Q: What are the two sequences?

A: The target is an I78 family peptidase inhibitor from Alphaproteobacteria, possibly a single domain of it: MACSAGTTSKVTSGRCDAAAAQTLIGKSKPTDEEARRITGATIARQIAPGQPVTHDYRAARVTLETDSASGRVVRATCG

The starting binder is a nanobody, numbered sequentially along its chain: DVQLVESGGGLVQPGGSLRLSCAASESISDTDFMAWYRQGPGEQRELVAVIIPGDRKIYADSVKGRFTISRDNAKNMVYLLMSNLRPEDTAVYYCNRNFAEPWGQGTQVTVSS

Modelled complex:
Amino acid sequence: MACSAGTTSKVTSGRCDAAAAQTLIGKSKPTDEEARRITGATIARQIAPGQPVTHDYRAARVTLETDSASGRVVRATCG
Amino acid sequence: DVQLVESGGGLVQPGGSLRLSCAASESISDTDFMAWYRQGPGEQRELVAVIIPGDRKIYADSVKGRFTISRDNAKNMVYLLMSNLRPEDTAVYYCNRNFAEPWGQGTQVTVSS
Repeated sequence: MACSAGTTSKVTSGRCDAAAAQTLIGKSKPTDEEARRITGATIARQIAPGQPVTHDYRAARVTLETDSASGRVVRATCG
Repeated sequence: DVQLVESGGGLVQPGGSLRLSCAASESISDTDFMAWYRQGPGEQRELVAVIIPGDRKIYADSVKGRFTISRDNAKNMVYLLMSNLRPEDTAVYYCNRNFAEPWGQGTQVTVSS
């Protein structure tokens, strides 16, 4: 059993690339796995536009705001 | 809507090679995501390879070192070169642009001795 001493957002393959995240804007909503692979993030959070979320910052997370009517990503940020 | 037509599938022995082609009905731009997916019998469709803006290529772990994605935007073509094929690579392979519907019919790849 491995003791996890607080996951860092600096795991080499787990850091969200903000430029890669921005390329998703205007595209159809990806799956969580696709978003993670494309951005390098280990955590994908997909929300509706304007949905209240926590204000914590996580360098390993990509947050996608997807318009449910169009199915398209309208905002894509790391954190 | 961009129409995508996959071709190049077939029956091949383990260890063999195939090159899949994907023809797009509209221009492919440098800002497009072009990808190959596959779906085996009774399985969910899974991402195999993608070219993202900046020509960065990302592969599923199961195909790294064996498959190569490429594109020729001037010809509206995307390719998947598959080598050292294994029975578990058997699936219908789909090309996709920007994760968008509709999906095409795909091209069947069967790896069997």

Q: What does the site look like?

A: The target's A19, A20, T23, L24, E34, R37 and I38 lie in helices, D17, K27, S28 and P30 in loops, and R72 in a strand. The starting nanobody has no reliable placement on the target. All structures, and all verdicts on whether binding improves, weakens or holds, come from computation rather than measurement.

Q: Each round mutates the best binder so far, the reference. What does Y59V/F99M do in round 1?

A: It ranks worse. Aromatic rings in CDR2 and CDR3 give way to aliphatic side chains, but neither design docks convincingly, so contacts cannot explain the drop.

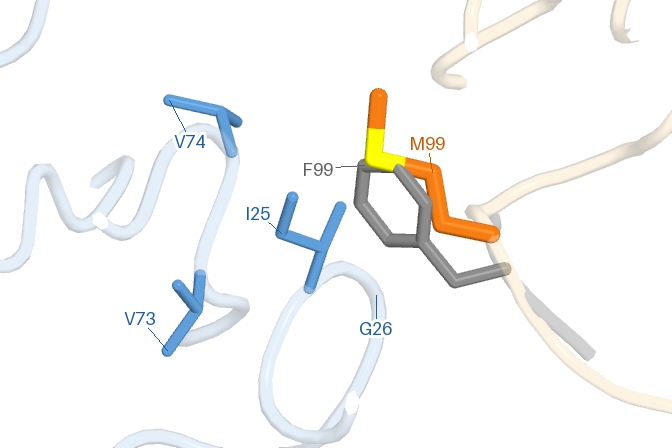
F99M with the old binder overlaid on the new pose, showing the old side chain in gray, the new in orange, and target I25, G26, V73 and V74 in blue. These views use one predicted model apiece and draw its polar contacts as dashes; only those that persist from model to model count as bonds in the text.

Q: Round 2 is T31E/R56F. How does it fare?

A: The pair is predicted to destabilize the complex. CDR1 gains a negative charge and CDR2 trades a positive one for a ring. With the pose still uncertain, neither can be blamed individually.

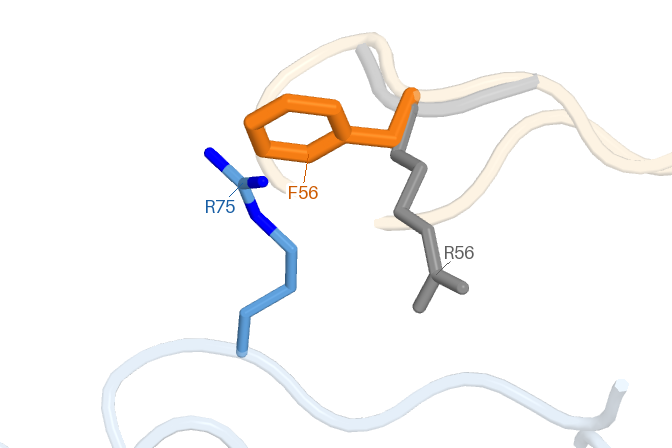
R56F near target R75, with the old binder overlaid on the new pose.

Q: What about F33W/I58S in round 3?

A: This is expected to reduce affinity. The CDR1 ring grows while a CDR2 hydrophobe becomes small and polar, and there are no dependable contacts to interpret.

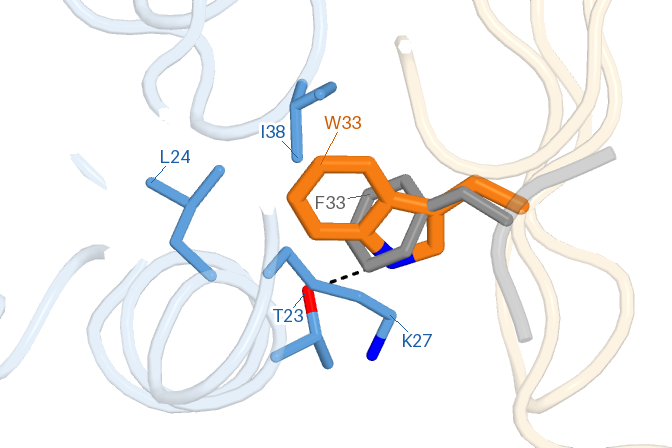
F33W with target T23, L24, K27 and I38.

Q: And T31D in round 4?

A: The ranking is about the same. An acidic side chain seems tolerated at this CDR1 position, though the binder remains poorly placed. The starting design stays the reference.

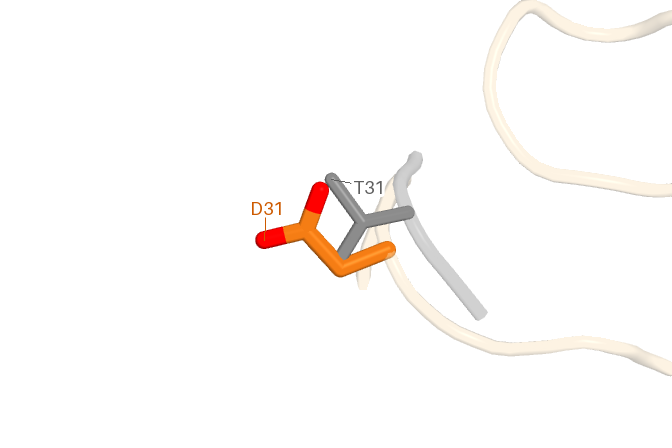
T31D, with no target residue near enough to draw.

Q: What comes of D32N/P53N in round 5?

A: It ranks worse. Asparagines replace a CDR1 charge and a rigid CDR2 proline, but no clear pose emerges to show why that hurts.

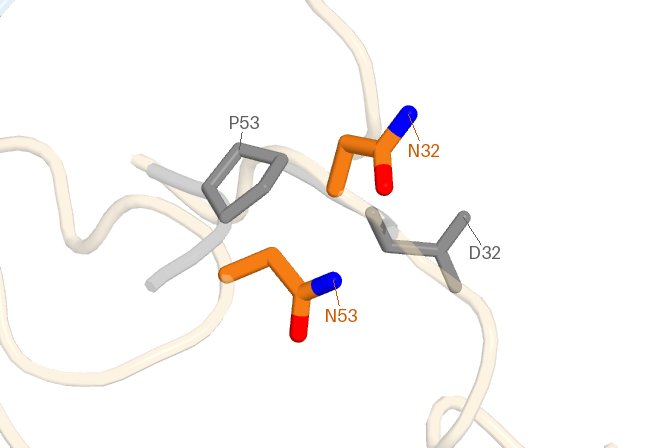
D32N/P53N with the old binder overlaid on the new pose and no target residue in range.

Q: How does Y59L/A100E do in round 6?

A: Predicted affinity is essentially unchanged. Leucine replaces a CDR2 ring and CDR3 gains an acid, without settling the pose. The pair is not kept.

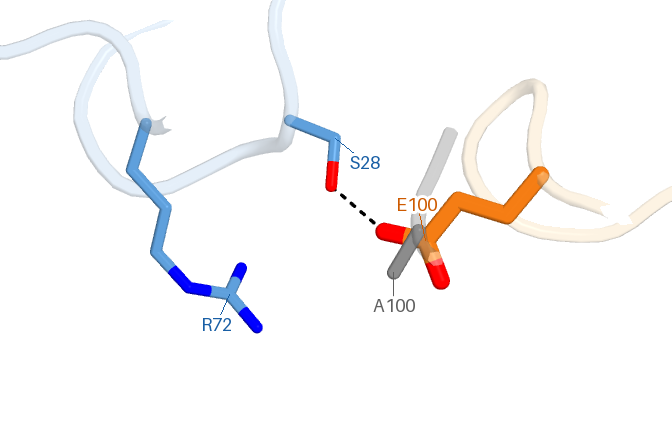
A100E with target S28 and R72.

Q: What happens with P53S in round 7?

A: It is predicted to stabilize the complex, and becomes the reference. A credible pose now appears, with the binder's F33 against target T23, L24, K27 and I38, and its F99 against S28, P30, E34 and I38. S53 itself only grazes target T23, so the benefit may be indirect: serine could let CDR2 take a shape that proline restricts. Asparagine brought no such gain, though it came with a second mutation.

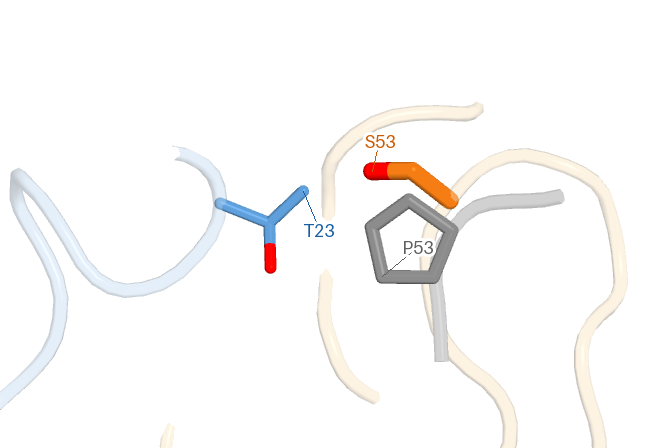
P53S beside target T23.

Q: Round 8 brings Y59F/F99I. What is the result?

A: It ranks far worse, and the pose becomes unreliable. The binder's Y59 had only brushed target R37, whereas F99 lay across S28, P30, E34 and I38. Losing that broad ring is the likelier cause, but the pair does not isolate it.

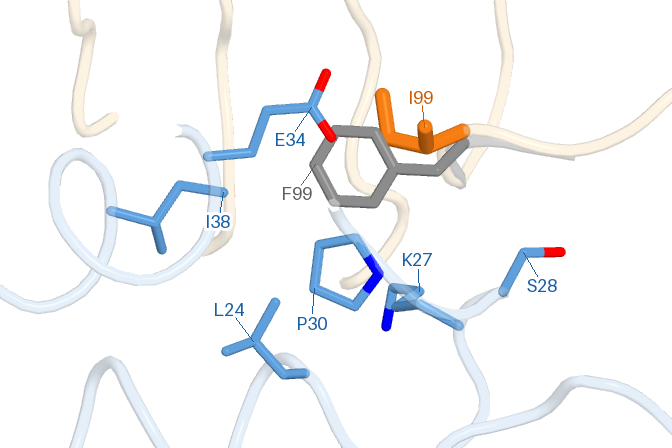
F99I overlaid on the earlier pose, with target L24, K27, S28, P30, E34 and I38.

Q: And F33Y/N98E in round 9?

A: A large drop in affinity is expected, with no trustworthy pose left. Tyrosine adds a hydroxyl where F33 met the target's greasy L24 and I38. Glutamate lengthens and charges position 98, where asparagine rested on target K27 and made a backbone-to-backbone hydrogen bond with S28. Either could disturb the fit.

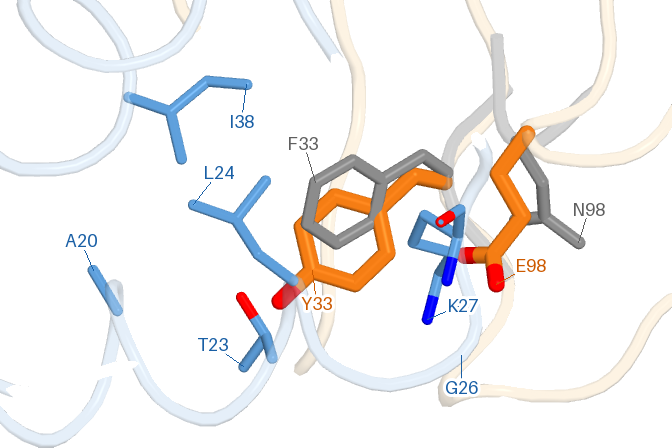
F33Y/N98E overlaid on the earlier pose, with target A20, T23, L24, G26, K27 and I38.

Q: What does F33I do in round 10?

A: It ranks far better and is the new reference. Isoleucine keeps the contacts with target T23, L24 and K27, though here it gives up I38. The binder's V50 now meets I38, while its I58 leaves that residue. Framework L47 comes to lie against target R37 and forms a hydrogen bond to it through the backbone. A smaller hydrophobe at 33 plausibly lets the nanobody's flank settle onto the helix.

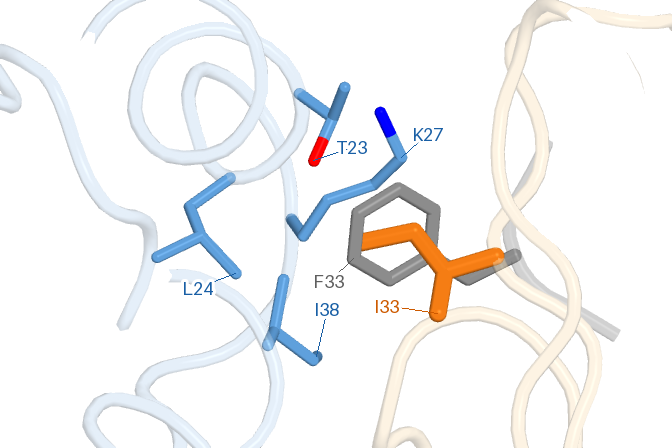
F33I with target T23, L24, K27 and I38.

Q: What about N98W in round 11?

A: It is predicted to destabilize the complex severely. The contact with target K27 and the backbone pairing with S28 can no longer be assigned, because the whole pose is in doubt. A bulky indole may not fit where CDR3 runs so close to the target's loop.

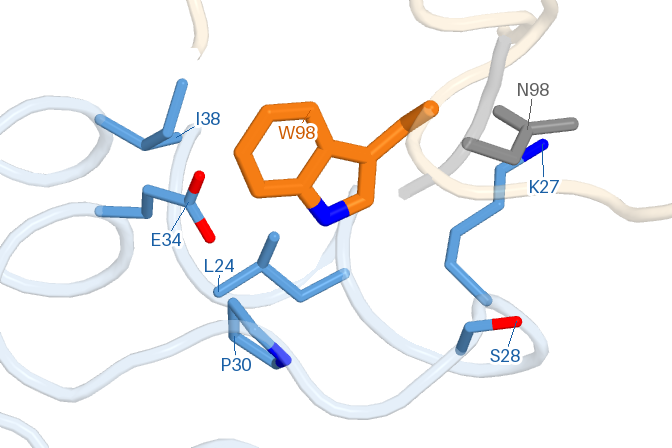
N98W with target L24, K27, S28, P30, E34 and I38.

Q: How does I33L/F99L fare in round 12?

A: Much worse in the ranking, and without a clear placement. I33 had covered target T23, L24 and K27, and F99 had covered L24, P30, E34 and I38. Both positions stay hydrophobic, so shape apparently matters at one or both.

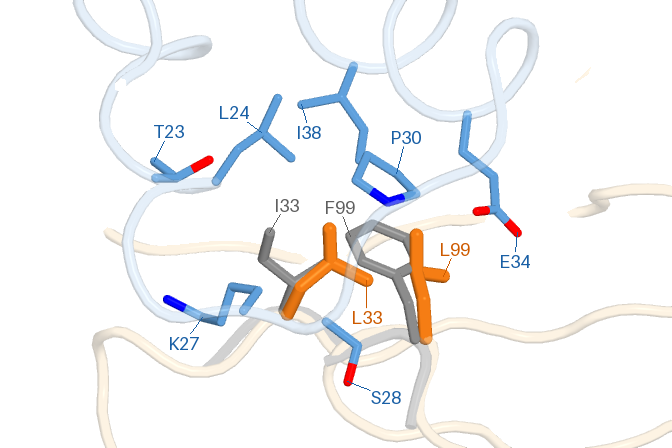
I33L/F99L overlaid on the earlier pose, with target T23, L24, K27, S28, P30, E34 and I38.

Q: Round 13 is I33T. What follows?

A: It is expected to reduce affinity sharply, and the docking turns uncertain. Threonine branches like isoleucine but is shorter and polar. It probably covers target T23, L24 and K27 poorly, which suggests that being smaller than phenylalanine is not enough.

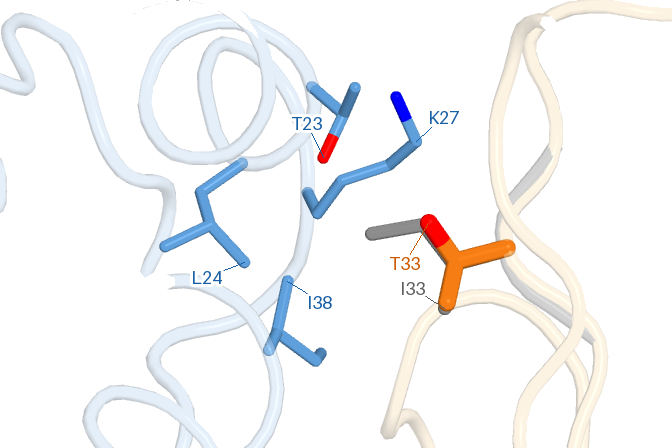
I33T overlaid on the earlier pose, with target T23, L24, K27 and I38.

Q: And F99M in round 14?

A: It ranks far worse, again with no dependable pose. This time position 99 changes alone. Flexible methionine seems unable to replace a flat, rigid ring against target L24, P30, E34 and I38, a reading that also fits the pairs containing isoleucine or leucine there.

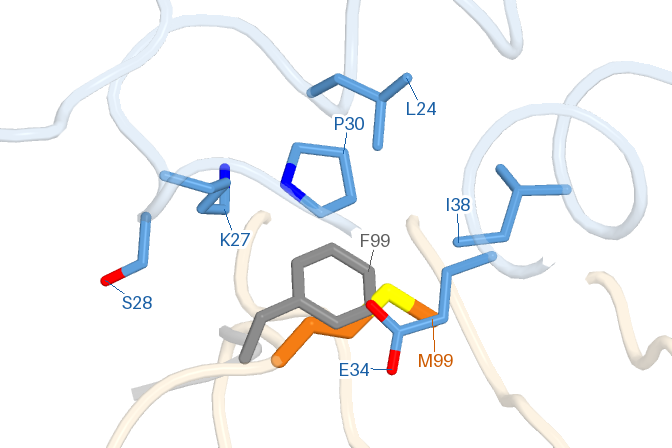
F99M overlaid on the earlier pose, with target L24, K27, S28, P30, E34 and I38.

Q: What does T31D do on this reference in round 15?

A: Predicted stability hardly moves, and the reference stands. Both residues hydrogen-bond to target K27 through the backbone, which may be why the side chain matters little. Aspartate gains no salt bridge to that lysine.

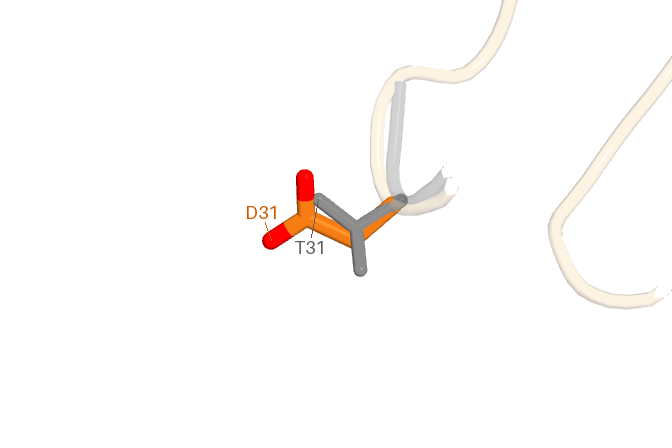
T31D, without any target residue close enough to show.

Q: What about N98K in round 16?

A: A large destabilization is predicted, and the pose that held residue 98 against target K27 and S28 is no longer reliable. Lysine could repel K27, but neutral tryptophan also fared badly, as did glutamate within a pair. All are larger than asparagine, so limited room is the more general inference.

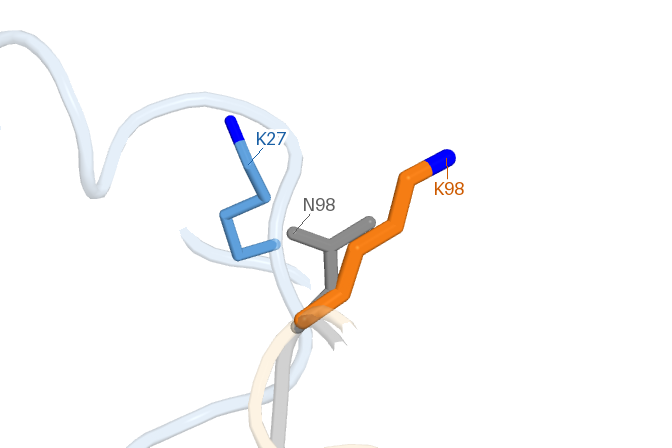
N98K overlaid on the earlier pose, beside target K27.

Q: How does A100D/E101D do in round 17?

A: The pair is expected to enhance affinity and becomes the reference. A100 had only skimmed target S28, while D100 hydrogen-bonds to it and forms a salt bridge with target R72. A short carboxylate suits these polar neighbors. Residue 101 has no lasting target contact before or after, so the contacts point to D100, although no variant separates the two.

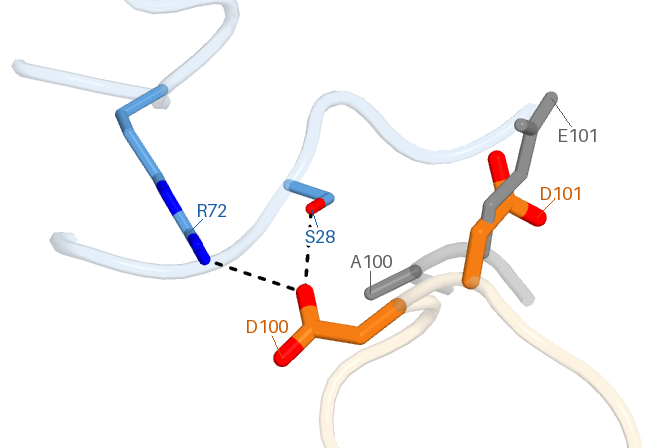
A100D/E101D with target S28 and R72.

Q: What comes of S53R/D55E in round 18?

A: It ranks worse and is dropped. Arginine merely grazes target T23, as serine did, and residue 55 still has no consistent partner. Elsewhere the binder's R56 gains a hydrogen bond to the backbone of target I38, and I58 meets that residue, while L47 loses its hydrogen bond to R37. These mixed shifts do not clearly explain the decline.

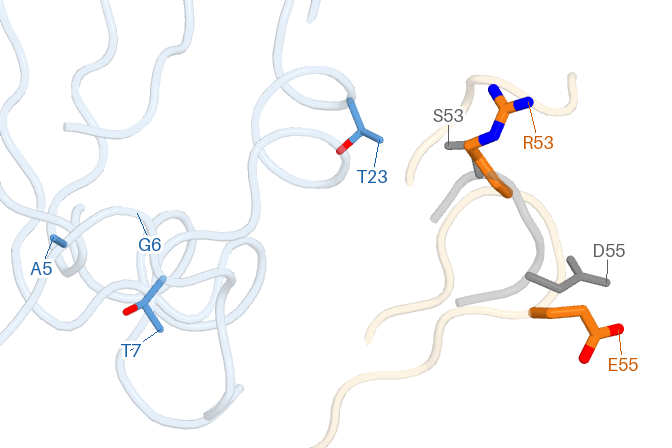
S53R/D55E with target A5, G6, T7 and T23.

Q: And Y59G in round 19?

A: It ranks about level with the reference, which stays. Tyrosine and glycine alike make only glancing contact with target R37, so the ring appears dispensable. The binder's L47 again loses its hydrogen bond to R37, suggesting that this bond is not decisive.

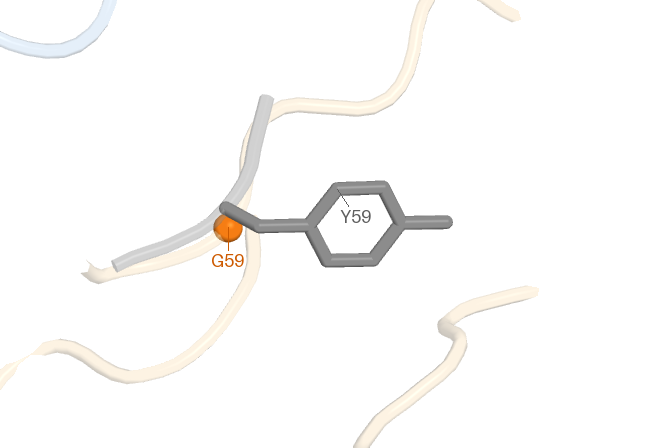
Y59G, with no target residue within drawing range.

Q: Which design is best overall?

A: The one from round 17, carrying F33I/P53S/A100D/E101D. It ranks far better than the start, though its predicted interface is only moderately certain.

Its sequence is: DVQLVESGGGLVQPGGSLRLSCAASESISDTDIMAWYRQGPGEQRELVAVIISGDRKIYADSVKGRFTISRDNAKNMVYLLMSNLRPEDTAVYYCNRNFDDPWGQGTQVTVSS

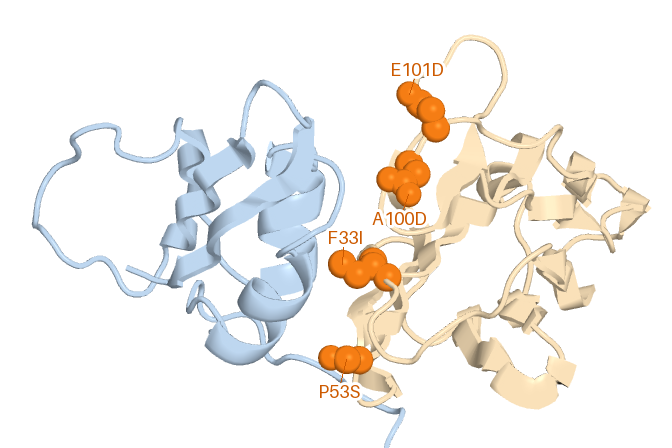
The final complex, with the target pale blue, the binder pale orange and the side chains that differ from the start as orange spheres.

Q: What does this target want from a binder?

A: The predictions favor nonpolar cover for the patch around target L24 and I38. The binder's I33 supplies a compact, branched hydrophobe, which in the final model reaches I38 as well as T23, L24 and K27. F99 lays an aromatic ring over L24, P30, E34 and I38, with V50 and I52 also meeting I38. Beside them, a small N98 pairs backbones with target S28, and serine is preferred to proline at binder position 53.

Polar contacts surround this core. The binder's D100 offers an acid to target S28 and R72, R56 forms a salt bridge with target D17, and framework Y37 hydrogen-bonds to target E34. Binder L47 and I58 lie against target R37. These supporting roles are read from the model, since none is tested alone, while positions 31 and 59 look permissive.

The predictions argue against a ring or a short polar residue at binder position 33, larger side chains at 98, and aliphatic replacements for F99.